Researcher: The target is a type II toxin-antitoxin system RelE/ParE family toxin from Gammaproteobacteria.

Target sequence: MNKRRIVFSPRASERLAQIATFLSEQGLSNAFIINYLQQFERWLNQVLIEFPDSGIPMPEFGAEIRKVCYKKYSFVYRVTASQIEILTVYRENLP

Starting nanobody, numbered sequentially: QVQLVESGGGSVQAGGSLRLSCVASGDISSIYSLGWFRQAPGKEREGVAALVLDVGETYYADSVKGRFTVSLDNAKNTVYLQMNSLKPEDTALYYCAAVGLTSSSGSGFRNADYWGQGTQVTVSA

Co-folded model of the target and the binder:
Amino acid sequence: MNKRRIVFSPRASERLAQIATFLSEQGLSNAFIINYLQQFERWLNQVLIEFPDSGIPMPEFGAEIRKVCYKKYSFVYRVTASQIEILTVYRENLP
Amino acid sequence: QVQLVESGGGSVQAGGSLRLSCVASGDISSIYSLGWFRQAPGKEREGVAALVLDVGETYYADSVKGRFTVSLDNAKNTVYLQMNSLKPEDTALYYCAAVGLTSSSGSGFRNADYWGQGTQVTVSA
Repeated sequence: MNKRRIVFSPRASERLAQIATFLSEQGLSNAFIINYLQQFERWLNQVLIEFPDSGIPMPEFGAEIRKVCYKKYSFVYRVTASQIEILTVYRENLP
Repeated sequence: QVQLVESGGGSVQAGGSLRLSCVASGDISSIYSLGWFRQAPGKEREGVAALVLDVGETYYADSVKGRFTVSLDNAKNTVYLQMNSLKPEDTALYYCAAVGLTSSSGSGFRNADYWGQGTQVTVSA
């Protein structure tokens, strides 16, 4: 039952790298940025592993695509038997 | 160290309501999330509802959405589960659970650090 895990698609990983670059350009330390991004994974595991259907359906992306929000970032994801795949990450008005 | 004590379980007829309480004590500032699991005889333990404290948001199993509400009274360090429109399939032992801030990011709510002893809810037809 606890076989699902969070995985980040190549697109989602690229978005996280872009967010990290943006934060570095704002003068934030690498240690701060790493911890900040790790909070995303912690929250996703807390919510989506136990409550995979808690996200808002995103039918324009596909019938099984959903979105959750954390700290003003949106995580678009889909659920399979073994994985919760994060497809992309975005925040309005910022990269 | 965090201790969790549940109360409020009991017997009720279908369509009725109960409110469960979970009082948290000890190092409460170290808690990331709080919530409720349940287990019926012969079934796997399942998550019912959770509150993630850093964003103040709540999450529910599909089977209880619209009927159950989790809430927190910070002054009393008490999390509640308001259960309305109860059904016989809600019969279970209900556990309060908490995940600490120092838990690894991969632990998830199912592998919570702290568990209560449970309180029985029985819903008769």

Modeller: All structures and binding effects here are computed rather than measured.

Researcher: The first step is Y32V, in the binder's CDR1. Hypothetically, would it make binding worse or better?

Modeller: Far worse, by prediction. Y32 rests against R42 and Q46 on a target helix, and with valine the model finds no reliable pose. A short, branched side chain probably cannot cover what the ring does. The starting design remains the template, the best so far.

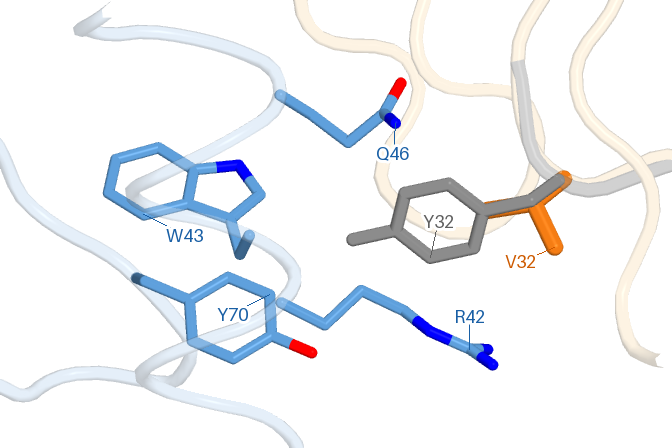
Y32V overlaid on the template's pose near target R42, W43, Q46 and Y70, with the old side chain gray, the new one orange and target residues blue. Each close-up shows one of several predicted models, with close polar atoms joined by dashes; the text goes by what most predictions agree on, which may be fewer bonds.

Researcher: Is binding preserved with G108P, in CDR3?

Modeller: No, it is predicted to fall sharply. G108 only grazes target N45 and Q46, yet the proline variant has no dependable placement. Glycine permits backbone angles that proline forbids, so loop shape may be the issue.

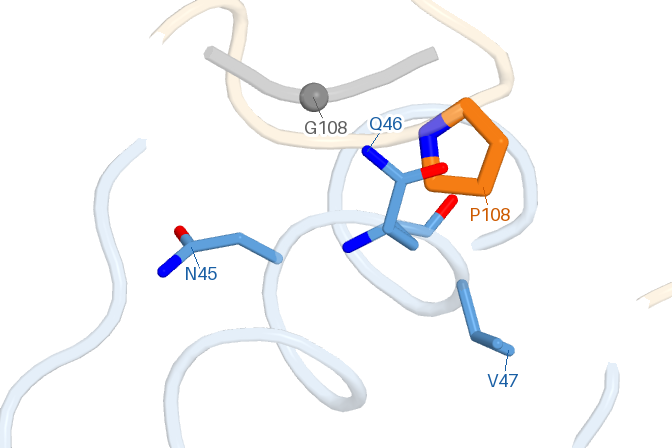
G108P overlaid on the template's pose near target N45, Q46 and V47.

Researcher: What does S33D, in CDR1, do to affinity?

Modeller: It lowers predicted affinity greatly. S33 hydrogen-bonds to target Q46, while the aspartate variant cannot be docked with confidence. Aspartate is larger, charged and unable to donate a hydrogen bond as serine does, and any of these could matter.

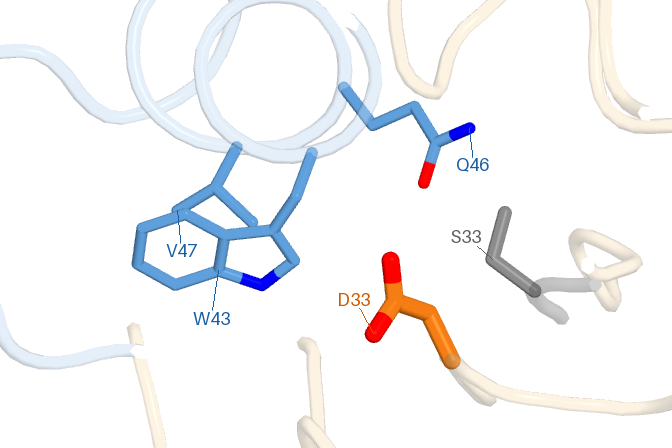
S33D beside target W43, Q46 and V47.

Researcher: Would you expect S107T, in CDR3, to help the binder engage the target?

Modeller: Yes, it should help. S107 has no consistent contact, whereas T107 makes a backbone hydrogen bond to target Q46. The binder's S105 also gains a hydrogen bond to target E41. Threonine's branching may steady the loop in a shape that suits this helix. This variant becomes the template.

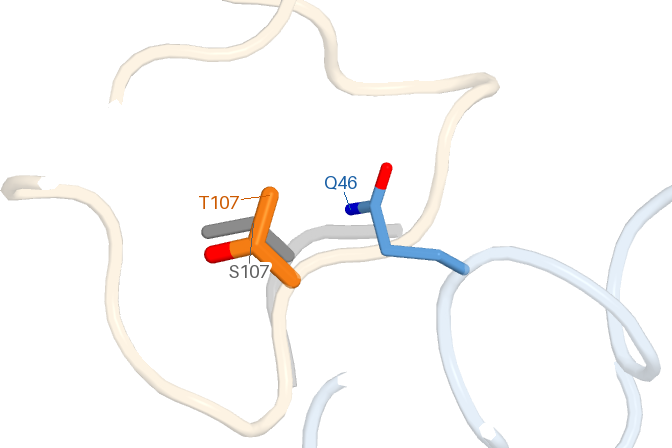
S107T beside target Q46.

Researcher: Choose one label for Y32N, in CDR1: beneficial, detrimental or neutral.

Modeller: Strongly detrimental, in the model. The ring's packing on target R42 and Q46 is given up, and no trustworthy pose emerges. A polar amide fares like nonpolar valine, which points to the missing ring.

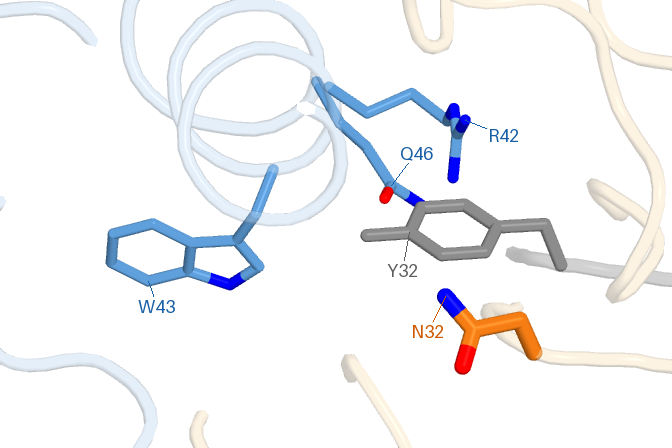
Y32N beside target R42, W43 and Q46.

Researcher: Would V55L, in CDR2, make binding worse or better?

Modeller: Much worse, as computed. V55 nestles against target Y70, on a strand, and K71, in the adjoining loop. Leucine leaves the binding pose uncertain. Both side chains are hydrophobic, so the extra length or different branching is the likelier problem.

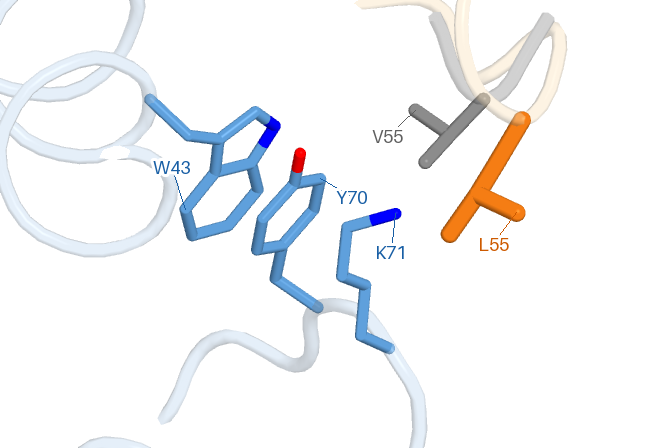
V55L beside target W43, Y70 and K71.

Researcher: Does the binder keep its hold with F109R, in CDR3?

Modeller: No, predicted binding is heavily reduced. F109 lies against E50 and F51 in a target loop, and arginine yields no convincing complex. Although E50 is acidic, the binder's R110 already pairs with it, and another positive charge may sit poorly beside the F51 ring.

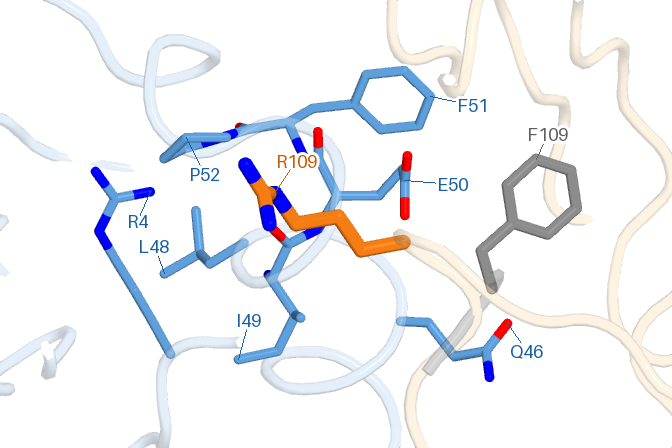
F109R overlaid on the template's pose near target residues including Q46, E50 and F51.

Researcher: How does E57V, in CDR2, affect affinity?

Modeller: Modelled affinity drops steeply. E57 only brushes target C69, but with valine the model cannot settle on a pose. So faint a contact does not explain the loss.

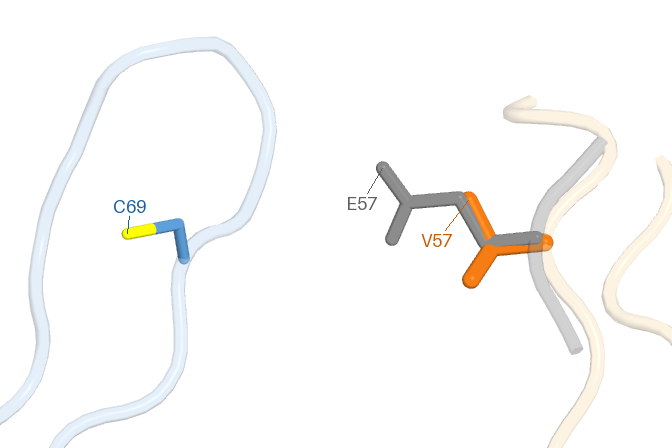
E57V beside target C69.

Researcher: Should Y59R, also in CDR2, help engagement?

Modeller: No, it is expected to hinder it severely. Y59 hydrogen-bonds to target W43 and presses against W43, V47 and F51. The arginine variant has no credible docking, plausibly because it brings a charge to a hydrophobic patch well suited to an aromatic ring.

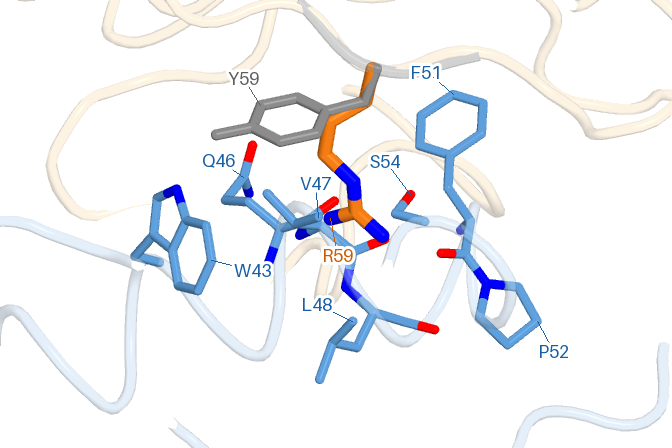
Y59R overlaid on the template's pose near target residues including W43, V47 and F51.

Researcher: Which label fits Y32T, in CDR1?

Modeller: Detrimental, by a wide predicted margin. Replacing the tyrosine that leans on target R42 and Q46 again leaves no reliable pose. Valine, asparagine and threonine differ in polarity but are all much smaller, suggesting that this spot needs a broad side chain.

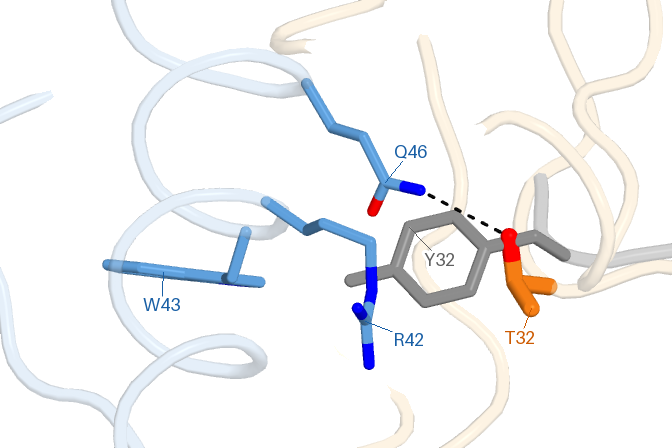
Y32T beside target R42, W43 and Q46.

Researcher: Hypothetically, is the binder worse or better with Y59K, in CDR2?

Modeller: Far worse, the model predicts, and it cannot place the variant confidently. Lysine's flexible chain and charged tip are probably a poor substitute for tyrosine's flat face against target W43, V47 and F51.

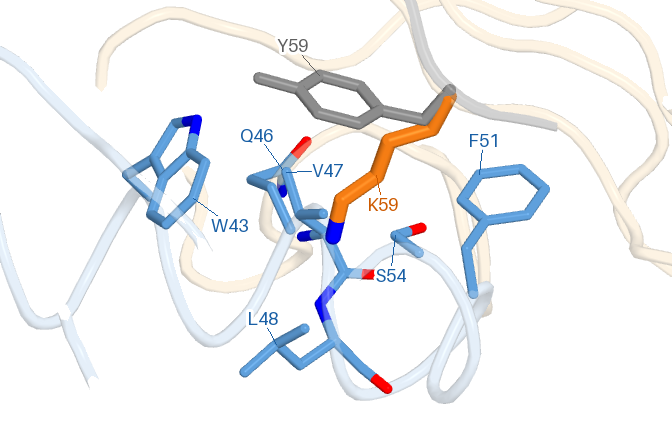
Y59K overlaid on the template's pose near target residues including W43, V47 and F51.

Researcher: Is binding preserved with F109M, in CDR3?

Modeller: Yes, predicted binding is essentially preserved. Where F109 sits against target E50 and F51, methionine only skims Q46 and E50. The ring's packing therefore looks dispensable, and the contrast with arginine suggests that staying nonpolar matters more. With no clear gain, the template keeps F109.

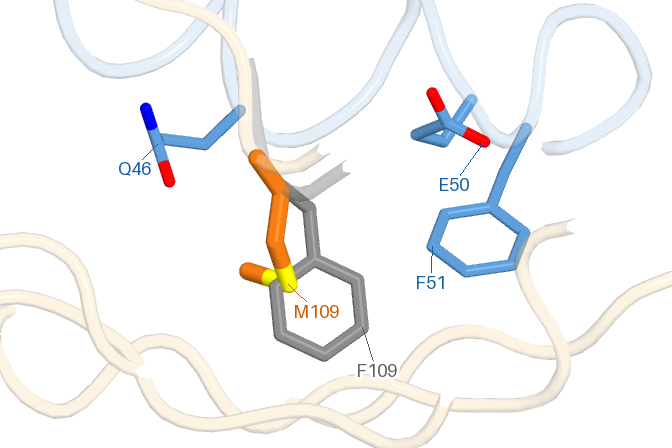
F109M beside target Q46, E50 and F51.

Researcher: What does Y59N, in CDR2, do to affinity?

Modeller: It cuts computed affinity sharply, leaving no dependable pose. Asparagine can form hydrogen bonds, but is probably too small to span target W43, V47 and F51. Since it is uncharged, charge alone cannot account for the losses at this position. All the replacements lack the ring.

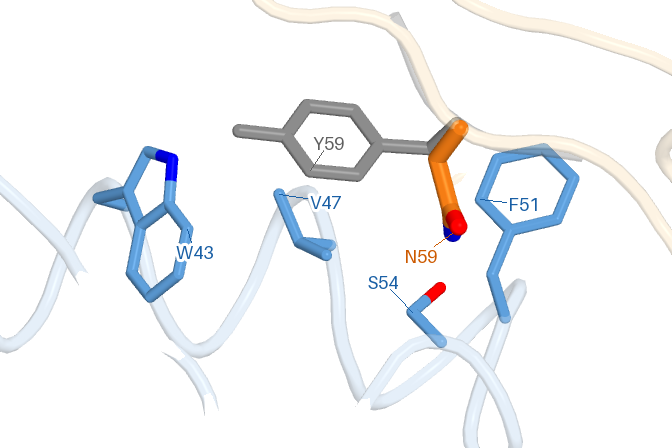
Y59N overlaid on the template's pose near target W43, V47, F51 and S54.

Researcher: Would you expect T107H, in CDR3, to help?

Modeller: No, it should hinder engagement considerably. The backbone hydrogen bond from T107 to target Q46 gives way to a glancing contact. The binder's S103 also loses its backbone bond to target R42, and S105 loses its packing on R42 and its backbone bond to target N45. The bulkier ring seems to shift this whole stretch of loop. T107 stays.

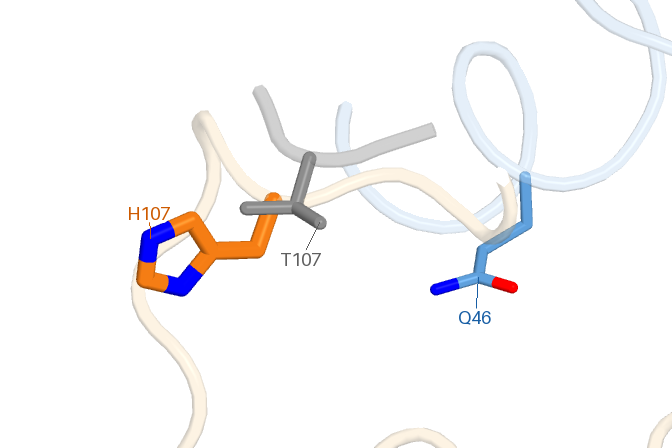
T107H beside target Q46.

Researcher: Is N111W, in CDR3, beneficial, detrimental or neutral?

Modeller: Highly detrimental, by prediction. N111 makes only fleeting contact with target K3, and the tryptophan variant has no clear binding pose. Its bulk might disturb the loop, but the contacts do not establish a cause.

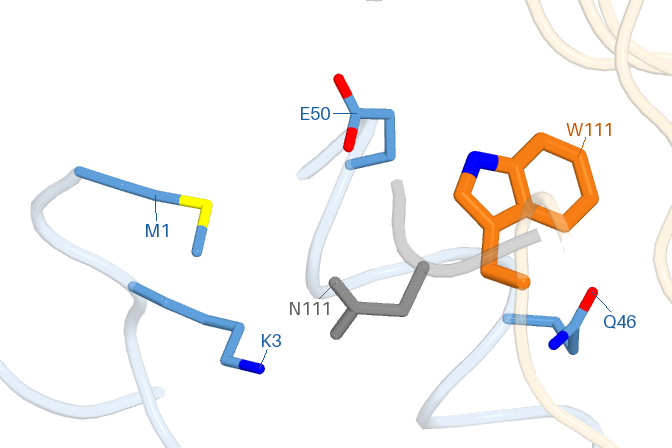
N111W overlaid on the template's pose near target M1, K3, Q46 and E50.

Researcher: Would S103I, in CDR3, make binding worse or better?

Modeller: Much worse, in the model. S103 makes a backbone hydrogen bond to target R42, and no convincing complex forms with isoleucine. Isoleucine could make that bond in principle, so its larger side chain may crowd the site or reshape the loop.

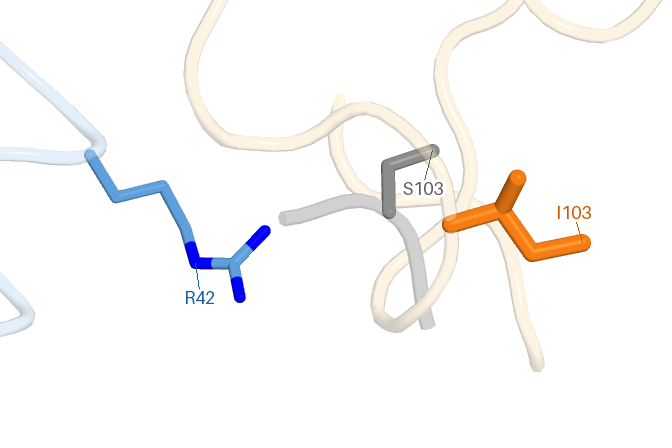
S103I overlaid on the template's pose near target R42.

Researcher: Is binding retained with S103E at the same position?

Modeller: No, it is predicted to weaken drastically. Glutamate could pair with target R42, but the model offers no trustworthy pose to show either that or serine's backbone bond. With both hydrophobic and acidic replacements faring badly, serine's small size may be what counts.

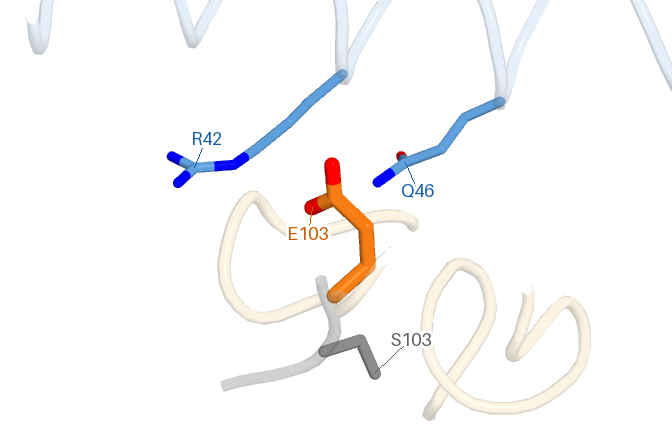
S103E beside target R42 and Q46.

Researcher: What happens to affinity with G108D, in CDR3?

Modeller: Predicted affinity falls a long way, and the pose becomes uncertain. Glycine's light contact with target N45 and Q46 seems too little to explain this. Together with proline, the result suggests that the loop needs glycine's flexibility or has no room for a side chain here.

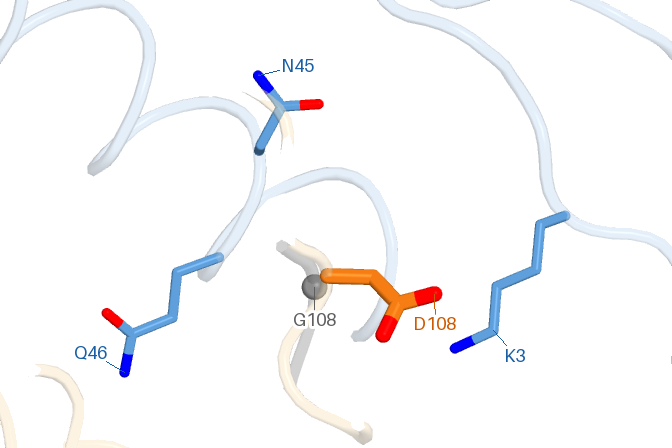
G108D beside target K3, N45 and Q46.

Researcher: Would you expect S105P, in CDR3, to help engagement?

Modeller: Yes, it should help. Proline gives up serine's hydrogen bond to target E41, but keeps the packing on E41 and R42 and the backbone bond to target N45, and now also reaches target Q38. Its ring may stiffen the loop while covering more of the helix, apparently outweighing the lost bond. This becomes the template.

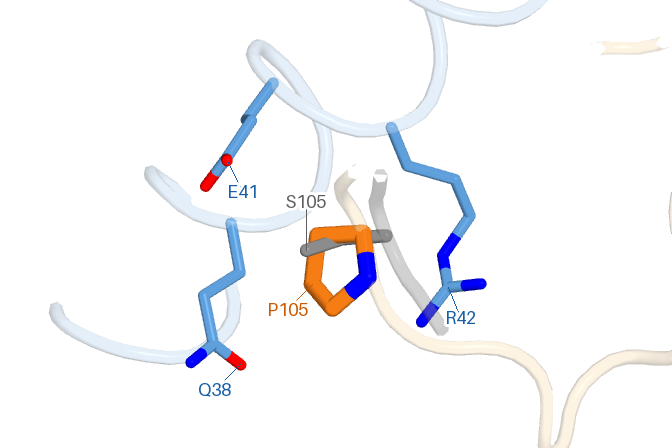
S105P beside target Q38, E41 and R42.

Researcher: Which design is best overall?

Modeller: The one carrying S107T and S105P. It is predicted to bind far better than the starting nanobody, though its modelled interface is only moderately certain.

Final sequence: QVQLVESGGGSVQAGGSLRLSCVASGDISSIYSLGWFRQAPGKEREGVAALVLDVGETYYADSVKGRFTVSLDNAKNTVYLQMNSLKPEDTALYYCAAVGLTSSPGTGFRNADYWGQGTQVTVSA

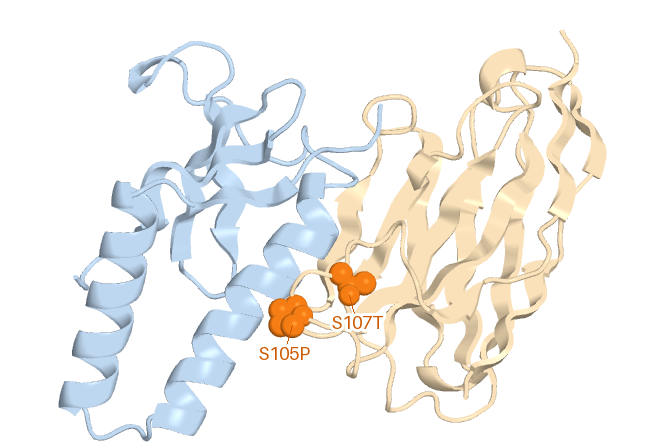
The final complex, with the target pale blue, the binder pale orange and side chains that differ from the start as orange spheres.

Researcher: What does this target want from a binder?

Modeller: The predictions favor close coverage of the target helix from Q38 to V47. On the binder, that means broad tyrosine at 32 against R42 and Q46, serine at 33 bonding to Q46, and tyrosine at 59 over the hydrophobic W43, V47 and F51 patch. CDR3 follows the helix through backbone hydrogen bonds and does best with compact residues: S103, P105, T107 and G108.

At the edges, the predictions favor valine at binder position 55 against target Y70 and K71, and nonpolar phenylalanine or methionine at 109. The final model also has salt bridges from binder D54 to target K71 and from binder R110 to target E50. Binder framework residues F37 and G47 meet target E50, and binder K65 bonds to the backbone of target D53. No mutation tests these contacts.

The predictions argue against removing the ring at binder position 32 or 59, adding charge at 33 or 109, or adding bulk at 55, 103, 107 or 108. They also favor keeping the binder's E57 and N111, since even lightly contacting positions can be costly to change.